A binder for the YhcG N-terminal domain-containing protein, from bacteria, has to cover a chemically mixed surface. The site is mostly helical, with aromatic and aliphatic side chains lying among asparagines and arginines. Burying the greasy parts is generally favorable, but each polar group covered along the way gives up its water and may need a new partner.

The target sequence is: MAKKSINILDKDYTRWVKELSTRYRKSQIKAAVKVNSEMLRYYWELGRDIVTKQAESKWGSGFMKNLSRDLKAQISSATCFSPTNILYMKNFYRPI

The starting design, a 94-residue minibinder, is: SLKELLEKAEKDFDEKYKNSDELPSFSTIVDFLKENPKYSSLYDIFKEKYGDLAEEVLEEFDKVFEEIIKERPGLTDKQKRYIKFIFLSLKFFN

In silico complex, binder last:
């Protein structure tokens, strides 16, 4: 007589594993939404600041490059502060 | 470059949807990229990042987008479509 380890083949176990998988996916979505919401708000606010402070007129034609350099120095792990990306943040607030 | 490709995609998308009654969703933009061979590399970047979660994530992006643009009344539909492409660029092409 052979008995399987029935816990792995049990319908209750299989249903529970599917439920855990579904919950994990929903948690991934919530995390992605939260991260993206904070990032989007940050990009919008940075772009808004550039426009409302008249930063390019006030600080000159090298402003984007200088801001990029200075932000990267302050936040060495950040990858979003290239001059191109900062321009995108400005255009995100004030589209052309 | 990816920036140049995205700009071309935005112009083509704008031409296709400029007379639409409603602002296209992020899902519509992603489908446009998927179905146009010129822009499939942009779709591949999005798919790699979100995979099976894509539809639910795109729905939440539209909710966040609507919250953000309330701060700026008077945006035209053309400007809103451009902003959606910029959002994708900031999230996927850095």
């Amino acid at each position: 007589m052979a008995k399987k380890s029935i816990n792995i083949l049990d319908k209750d176990y299989t249903r529970w594993v599917k439920e855990l998988s579904t919950r994990y996916r929903k948690s991934q979505i919530k995390a992605a939404v939260k991260v993206n919401s904070e990032m989007l708000r940050y990009y919008w606010e940075l772009g808004r600041d550039i426009v409302t402070k008249q930063a390019e007129s006030k600080w000159g034609s090298g402003f984007m490059k200088n801001l990029s350099r200075d932000l990267k120095a302050q936040i060495s792990s950040a990858t979003c502060f290239s001059p191109t990306n900062i321009l995108y943040m400005k255009n995100f607030y004030r589209p052309i | 470059s990816l920036k140049e490709l995205l700009e071309k995609a935005e112009k083509d998308f704008d031409e296709k949807y400029k007379n639409s009654d409603e602002l296209p969703s992020f899902s519509t933009i992603v489908d446009f990229l998927k179905e146009n061979p010129k822009y499939s590399s942009l779709y591949d970047i999005f798919k790699e990042k979100y995979g099976d979660l894509a539809e639910e994530v795109l729905e939440e992006f539209d909710k966040v987008f609507e919250e953000i643009i309330k701060e700026r009344p008077g945006l035209t539909d053309k400007q809103k479509r451009y902003i959606k492409f910029i959002f994708l660029s900031l999230k996927f092409f850095n």

The binder meets the target mainly through its fourth and fifth helices. Helix 4 runs past the target's I29, V33, L40 and W44, while helix 5 faces Y43, Y88, F92 and P95. All the structures and effects described here come from modelling, and none has been checked in the lab. Each mutant is built on the best design so far and compared with it, and every swap is in the binder.

## Mutant 1: Y82→R

Y82→R is predicted to leave binding about the same. The tyrosine, on helix 5, rests against the target's P95 and I96, while arginine reaches only P95. Elsewhere, hydrogen bonds form to the target's N85 and Y88 and one to N36 is lost, so gains and losses may cancel. The starting design stays.

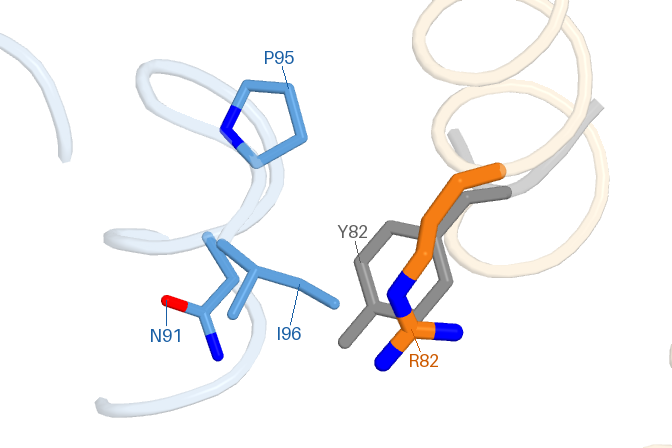
Y82→R beside the target's N91, P95 and I96, with the old side chain in gray, the new one in orange and target residues in blue. In every panel, a dashed line is a polar contact in that particular model; the description keeps to bonds found in a majority of the models.

## Mutant 2: F87→L

The model predicts that F87→L boosts binding. On helix 5, phenylalanine touches the target's L40 and F92, and the smaller leucine keeps only F92. The binder's I68 now reaches F92 too, and I86 meets N91, suggesting that less bulk lets the neighbors settle in. Although the binder's E71 loses its polar links to W44 and R48, this becomes the best design so far.

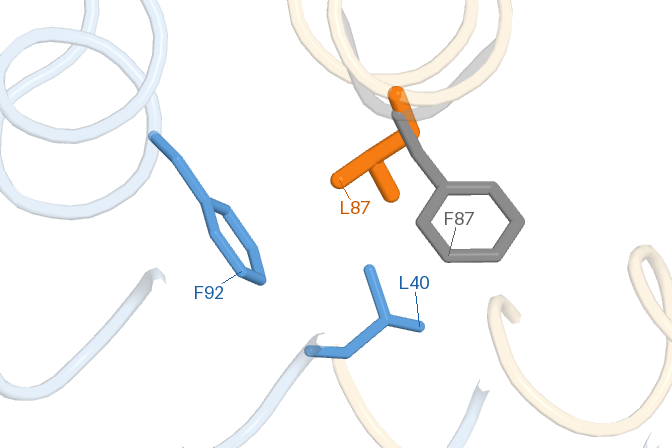
F87→L with the target's L40 and F92.

## Mutant 3: K3→N + L75→Q

Together, K3→N + L75→Q are predicted to diminish binding. K3, on helix 1, lies against the target's T84, which the shorter asparagine only grazes. L75, in the loop before helix 5, covers the target's P95, and polar glutamine nearly lets go of it. Either loss could be responsible, and neither swap is kept.

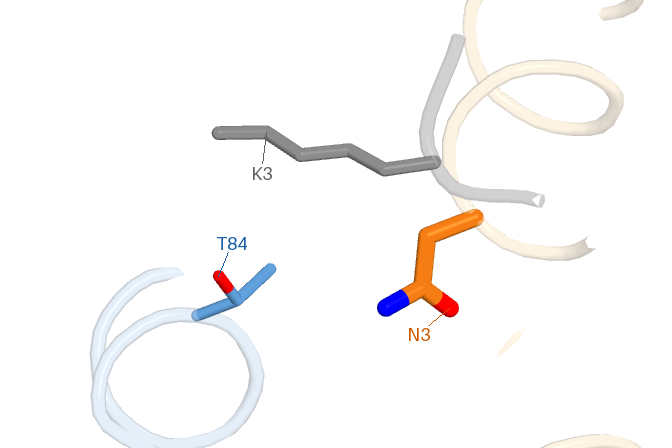
K3→N near the target's T84, with the old binder overlaid on the new pose.

## Mutant 4: L6→I + L90→F

Predicted binding diminishes with L6→I + L90→F. Position 6 has no lasting contact with the target either way. L90, on helix 5, nestles among the target's Y43, N85, Y88 and M89, whereas phenylalanine meets Y43 and F92 and the binder shifts. The ring may fit this hollow poorly, though an effect of L6→I on the binder's fold cannot be excluded. Both are dropped.

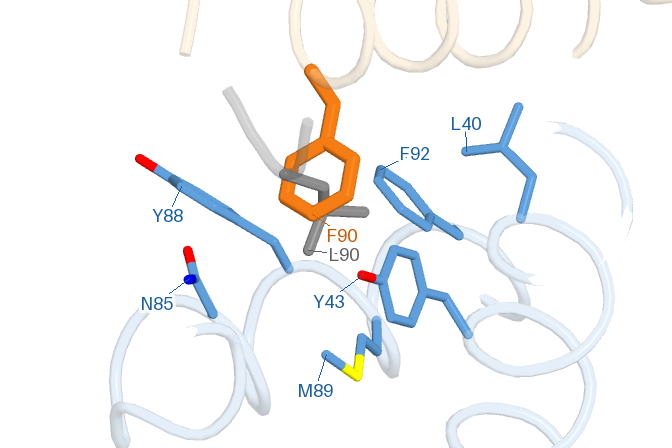
L90→F among the target's Y43, N85, Y88, M89 and F92.

## Mutant 5: E60→D

Shortening a helix 4 side chain with E60→D is predicted to diminish binding. Both acids touch the target's V33, so the local contacts explain little. Aspartate is a poorer helix former and offers less hydrocarbon to a valine, either of which might matter. Glutamate stays.

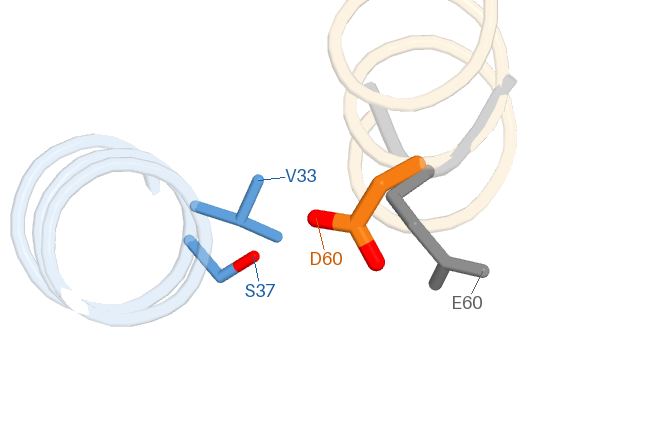
E60→D near the target's V33 and S37, with the old binder overlaid on the new pose.

## Mutant 6: R72→M

R72→M diminishes predicted binding. From the loop after helix 4, arginine hydrogen-bonds to the backbone of the target's Y93. Methionine is long and flexible too, but its side chain cannot donate that bond. The model cannot place this mutant reliably, so the lost anchor is only a plausible cause. Arginine is retained.

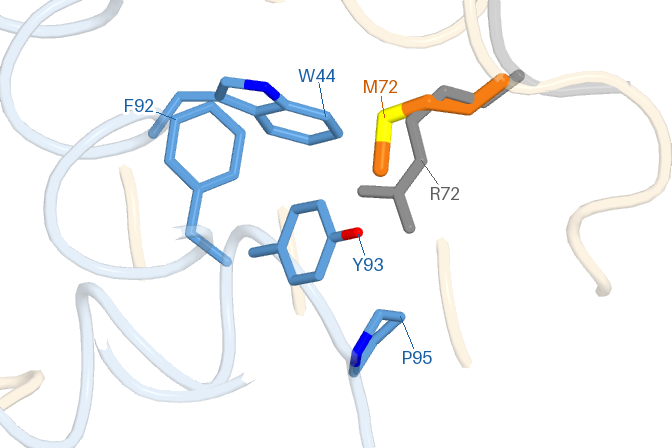
R72→M overlaid on the earlier design's pose, near the target's W44, F92, Y93 and P95.

## Mutant 7: L90→K

With L90→K, binding is predicted to diminish. No trustworthy arrangement of the complex emerges, leaving lysine's contacts unknown. Leucine's surroundings, including the target's Y43, Y88 and M89, are largely hydrophobic, and burying a charge there would probably be costly. The swap is set aside.

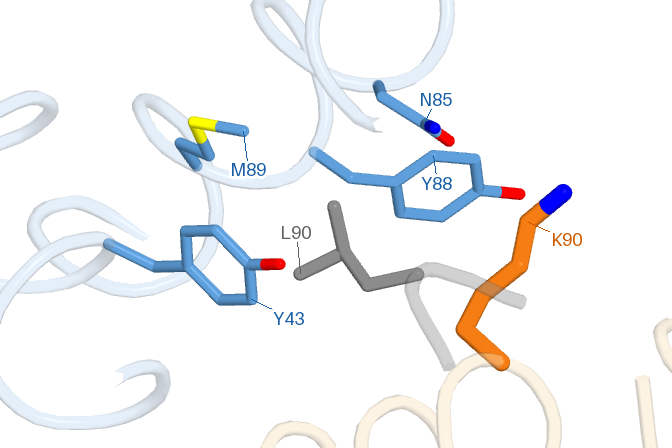
L90→K with the target's Y43, N85, Y88 and M89.

## Mutant 8: Y82→H

The prediction for Y82→H is diminished binding. In the best design so far, Y82 hydrogen-bonds to the target's N91 as well as lying against P95 and I96. The smaller histidine may be unable to span them, but its placement is too uncertain to tell. Tyrosine remains.

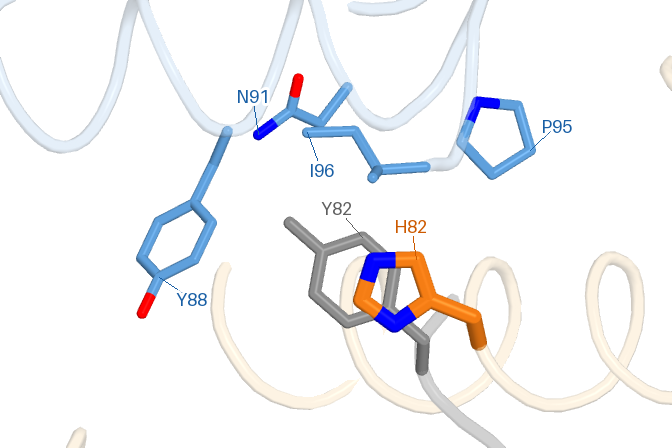
Y82→H near the target's Y88, N91, P95 and I96.

## Mutant 9: E7→F + Q79→I

The pair E7→F + Q79→I is expected to diminish binding. On helix 1, E7 only brushes the target's Y88, and phenylalanine leans on N85 instead. On helix 5, Q79 lies against the target's P95, while isoleucine leaves it and skims N91 and F92. The binder moves, losing contacts at both ends of the site. The blame cannot be divided, and both swaps are discarded.

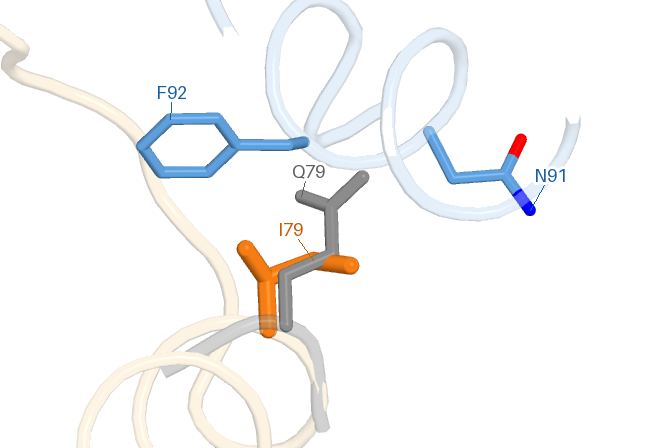
Q79→I near the target's N91 and F92, with the old binder overlaid on the new pose.

## Mutant 10: Y82→R

Made on the design carrying L87, Y82→R is predicted to diminish binding, and the model finds no dependable way to dock it. The same swap was neutral in the starting design. One possible difference is that tyrosine now has a hydrogen bond to the target's N91 to lose. The mutant is not kept.

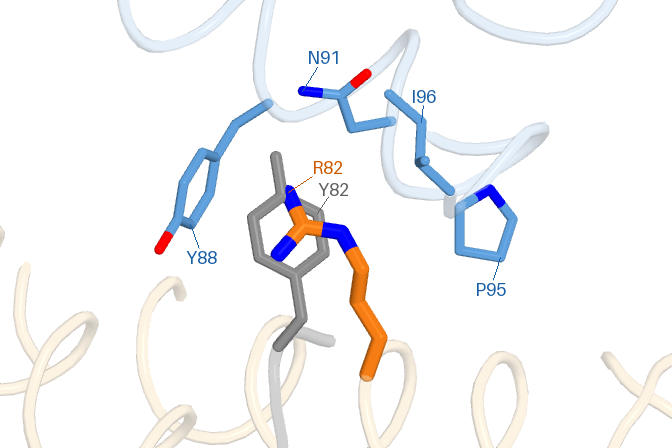
Y82→R near the target's Y88, N91, P95 and I96.

## Mutant 11: L90→Y

L90→Y is predicted to diminish binding. Tyrosine hydrogen-bonds to the target's Y43 and touches N36, M39 and L40, but it abandons leucine's partners N85, Y88 and M89, and the binder changes position. As with phenylalanine, a large ring seems unable to sit where leucine does, and the new hydrogen bond apparently does not compensate. L90 stays.

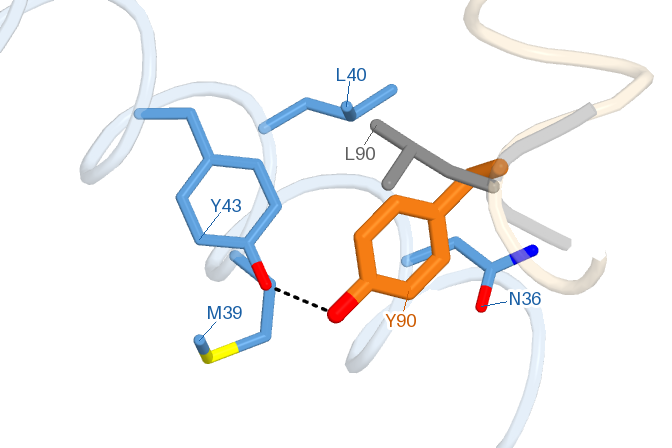
L90→Y with the target's N36, M39, L40 and Y43, with the old binder overlaid on the new pose.

## Mutant 12: I83→S

A boost in binding is predicted for I83→S. Isoleucine, on helix 5, presses against the target's F92 and P95. Serine keeps the P95 contact and hydrogen-bonds to the backbone of F92, probably satisfying a polar group that isoleucine could only cover. Its small size may also let helix 4 approach, since the binder's V64 gains L40 and R41, and F65 gains F92. Y82 loses its hold on the target's N91, yet this is now the best design so far.

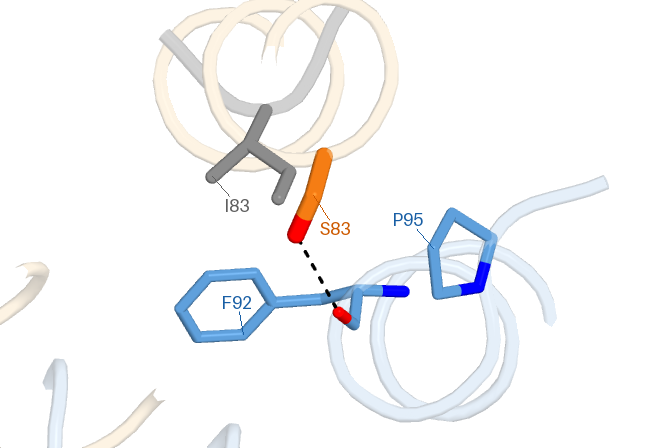
I83→S with the target's F92 and P95.

## Mutant 13: E71→L

Binding is predicted to diminish after E71→L. In the current design, this helix 4 glutamate lies against the target's W44, hydrogen-bonds to it and forms a salt bridge with R48. Leucine keeps only the nonpolar contact. A tryptophan's ring NH and a neighboring arginine appear to suit a carboxylate better, so E71 is retained.

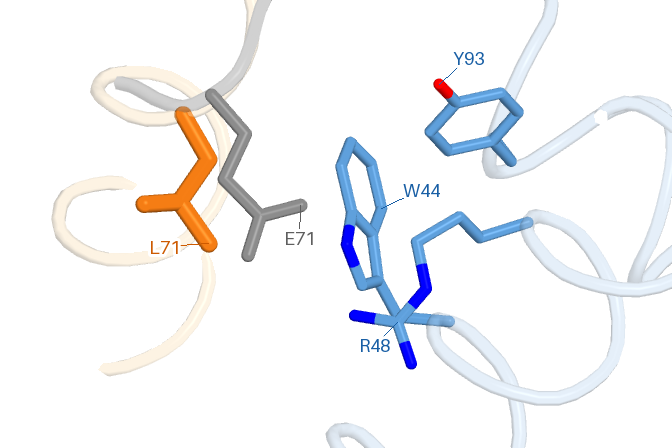
E71→L near the target's W44, R48 and Y93.

## Mutant 14: K3→R + K91→M

K3→R + K91→M is predicted to boost binding greatly. K3 by now only grazes the target's Y88, whereas arginine touches T84 and hydrogen-bonds to N85. At the end of helix 5, K91 hydrogen-bonds to the target's N36; methionine gives that up and lies against M39, L40 and Y43. The binder's E7 also gains a hydrogen bond to Y88. Better polar reach and removal of a charge beside a greasy patch could both help, but neither swap is tested alone. Both carry forward.

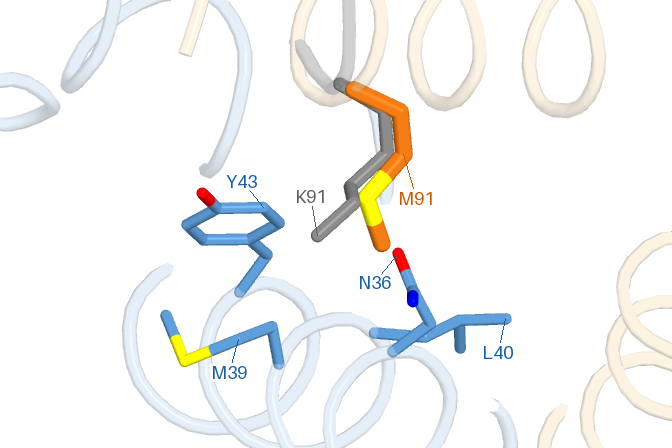
K91→M with the target's N36, M39, L40 and Y43.

## Mutant 15: Q79→A + S89→T

Little changes in predicted binding with Q79→A + S89→T. Alanine still touches the target's P95, and threonine, also on helix 5, still touches Y88. That suggests glutamine's amide is dispensable and position 89 has room for a methyl group, though opposing effects could cancel. The best design so far stands.

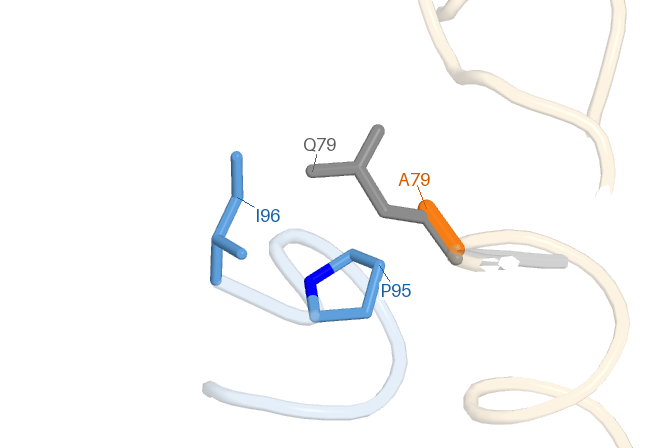
Q79→A near the target's P95 and I96.

## Mutant 16: E60→W

The model expects E60→W to diminish binding sharply. Glutamate now touches the target's V33 and S37, while tryptophan meets only V33. Farther away, the binder's S83 loses its hydrogen bond to the F92 backbone, and Y50 loses contact with N36. The bulky ring may disturb how the helices sit on the target. It is not carried forward.

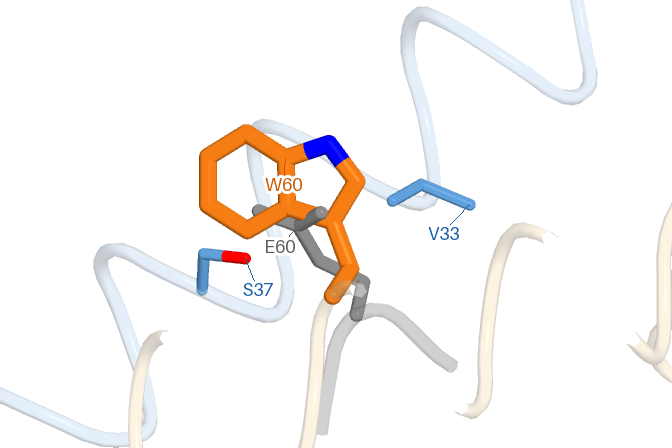
E60→W with the target's V33 and S37.

## Mutant 17: E59→K

Reversing a charge with E59→K leaves predicted binding essentially unchanged. This position is on helix 4, next to E60, but neither glutamate nor lysine makes a persistent contact with the target, which probably explains the indifference. E59 stays.

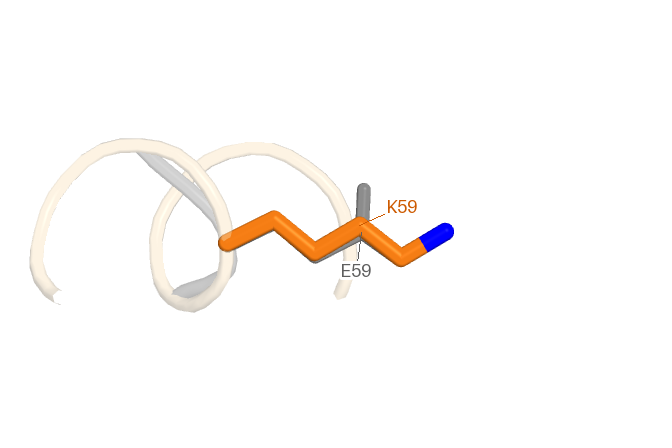
E59→K, with no target residue near enough to be drawn.

## Mutant 18: E60→I + Y82→R

In combination, E60→I + Y82→R are predicted to boost binding. Isoleucine keeps glutamate's contacts with the target's V33 and S37, without a charge beside the valine or the bulk of tryptophan. Arginine holds P95 and gives up I96. Along helix 4, the binder's E56, V57 and V64 gain contacts with I29, N36 and S37, respectively. Since Y82→R never helped alone, E60→I is the likelier contributor, but the background has changed and the swaps are not separated. Both are kept.

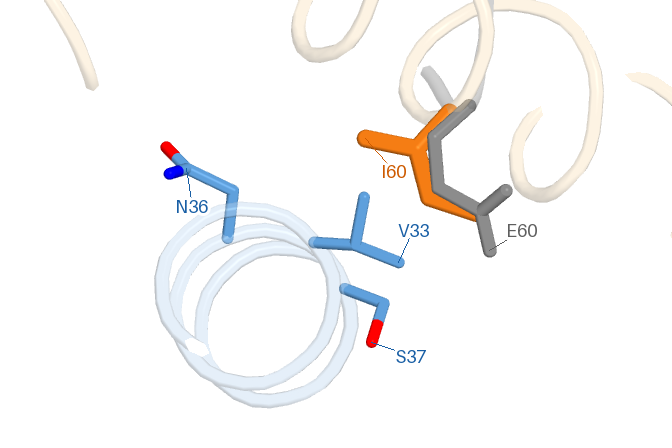
E60→I with the target's V33, N36 and S37.

## What the target wants

Mutant 18 is the best design overall, combining K3→R + E60→I + Y82→R + I83→S + F87→L + K91→M. Its interface is modelled with confidence, and it is predicted to bind far better than the starting design.

Its sequence is: SLRELLEKAEKDFDEKYKNSDELPSFSTIVDFLKENPKYSSLYDIFKEKYGDLAEEVLEIFDKVFEEIIKERPGLTDKQKRRSKFILLSLMFFN

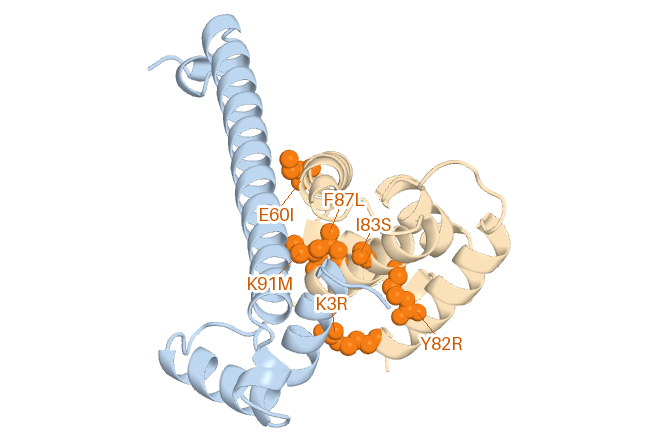
The whole final complex, with the target in pale blue, the binder in pale orange and side chains that differ from the start as orange spheres.

The predictions favor medium-sized, nonaromatic hydrophobic side chains at the heart of the interface. The binder's L90 fills the hollow among the target's Y43, N85, Y88 and M89, and L87 sits against L40 and F92. Methionine at 91, near the target's Y43, and isoleucine at 60, against V33, fit this pattern, though each arrived with a second swap.

They also favor polar side chains where the target offers a partner: a small serine at 83 for the backbone of F92, arginine at 72 for the backbone of Y93, and glutamate at 71 for W44 and R48. Arginine at 3 reaches the target's N85, with its own contribution unresolved. Position 59 appears tolerant, as do modest changes at 79 and 89, while the effect of arginine at 82 depends on the surrounding design.

The models argue against large rings at 60, 87 and 90, lysine at 90, aspartate at 60 and histidine at 82. They also disfavor trading the polar anchors at 71 and 72 for nonpolar side chains.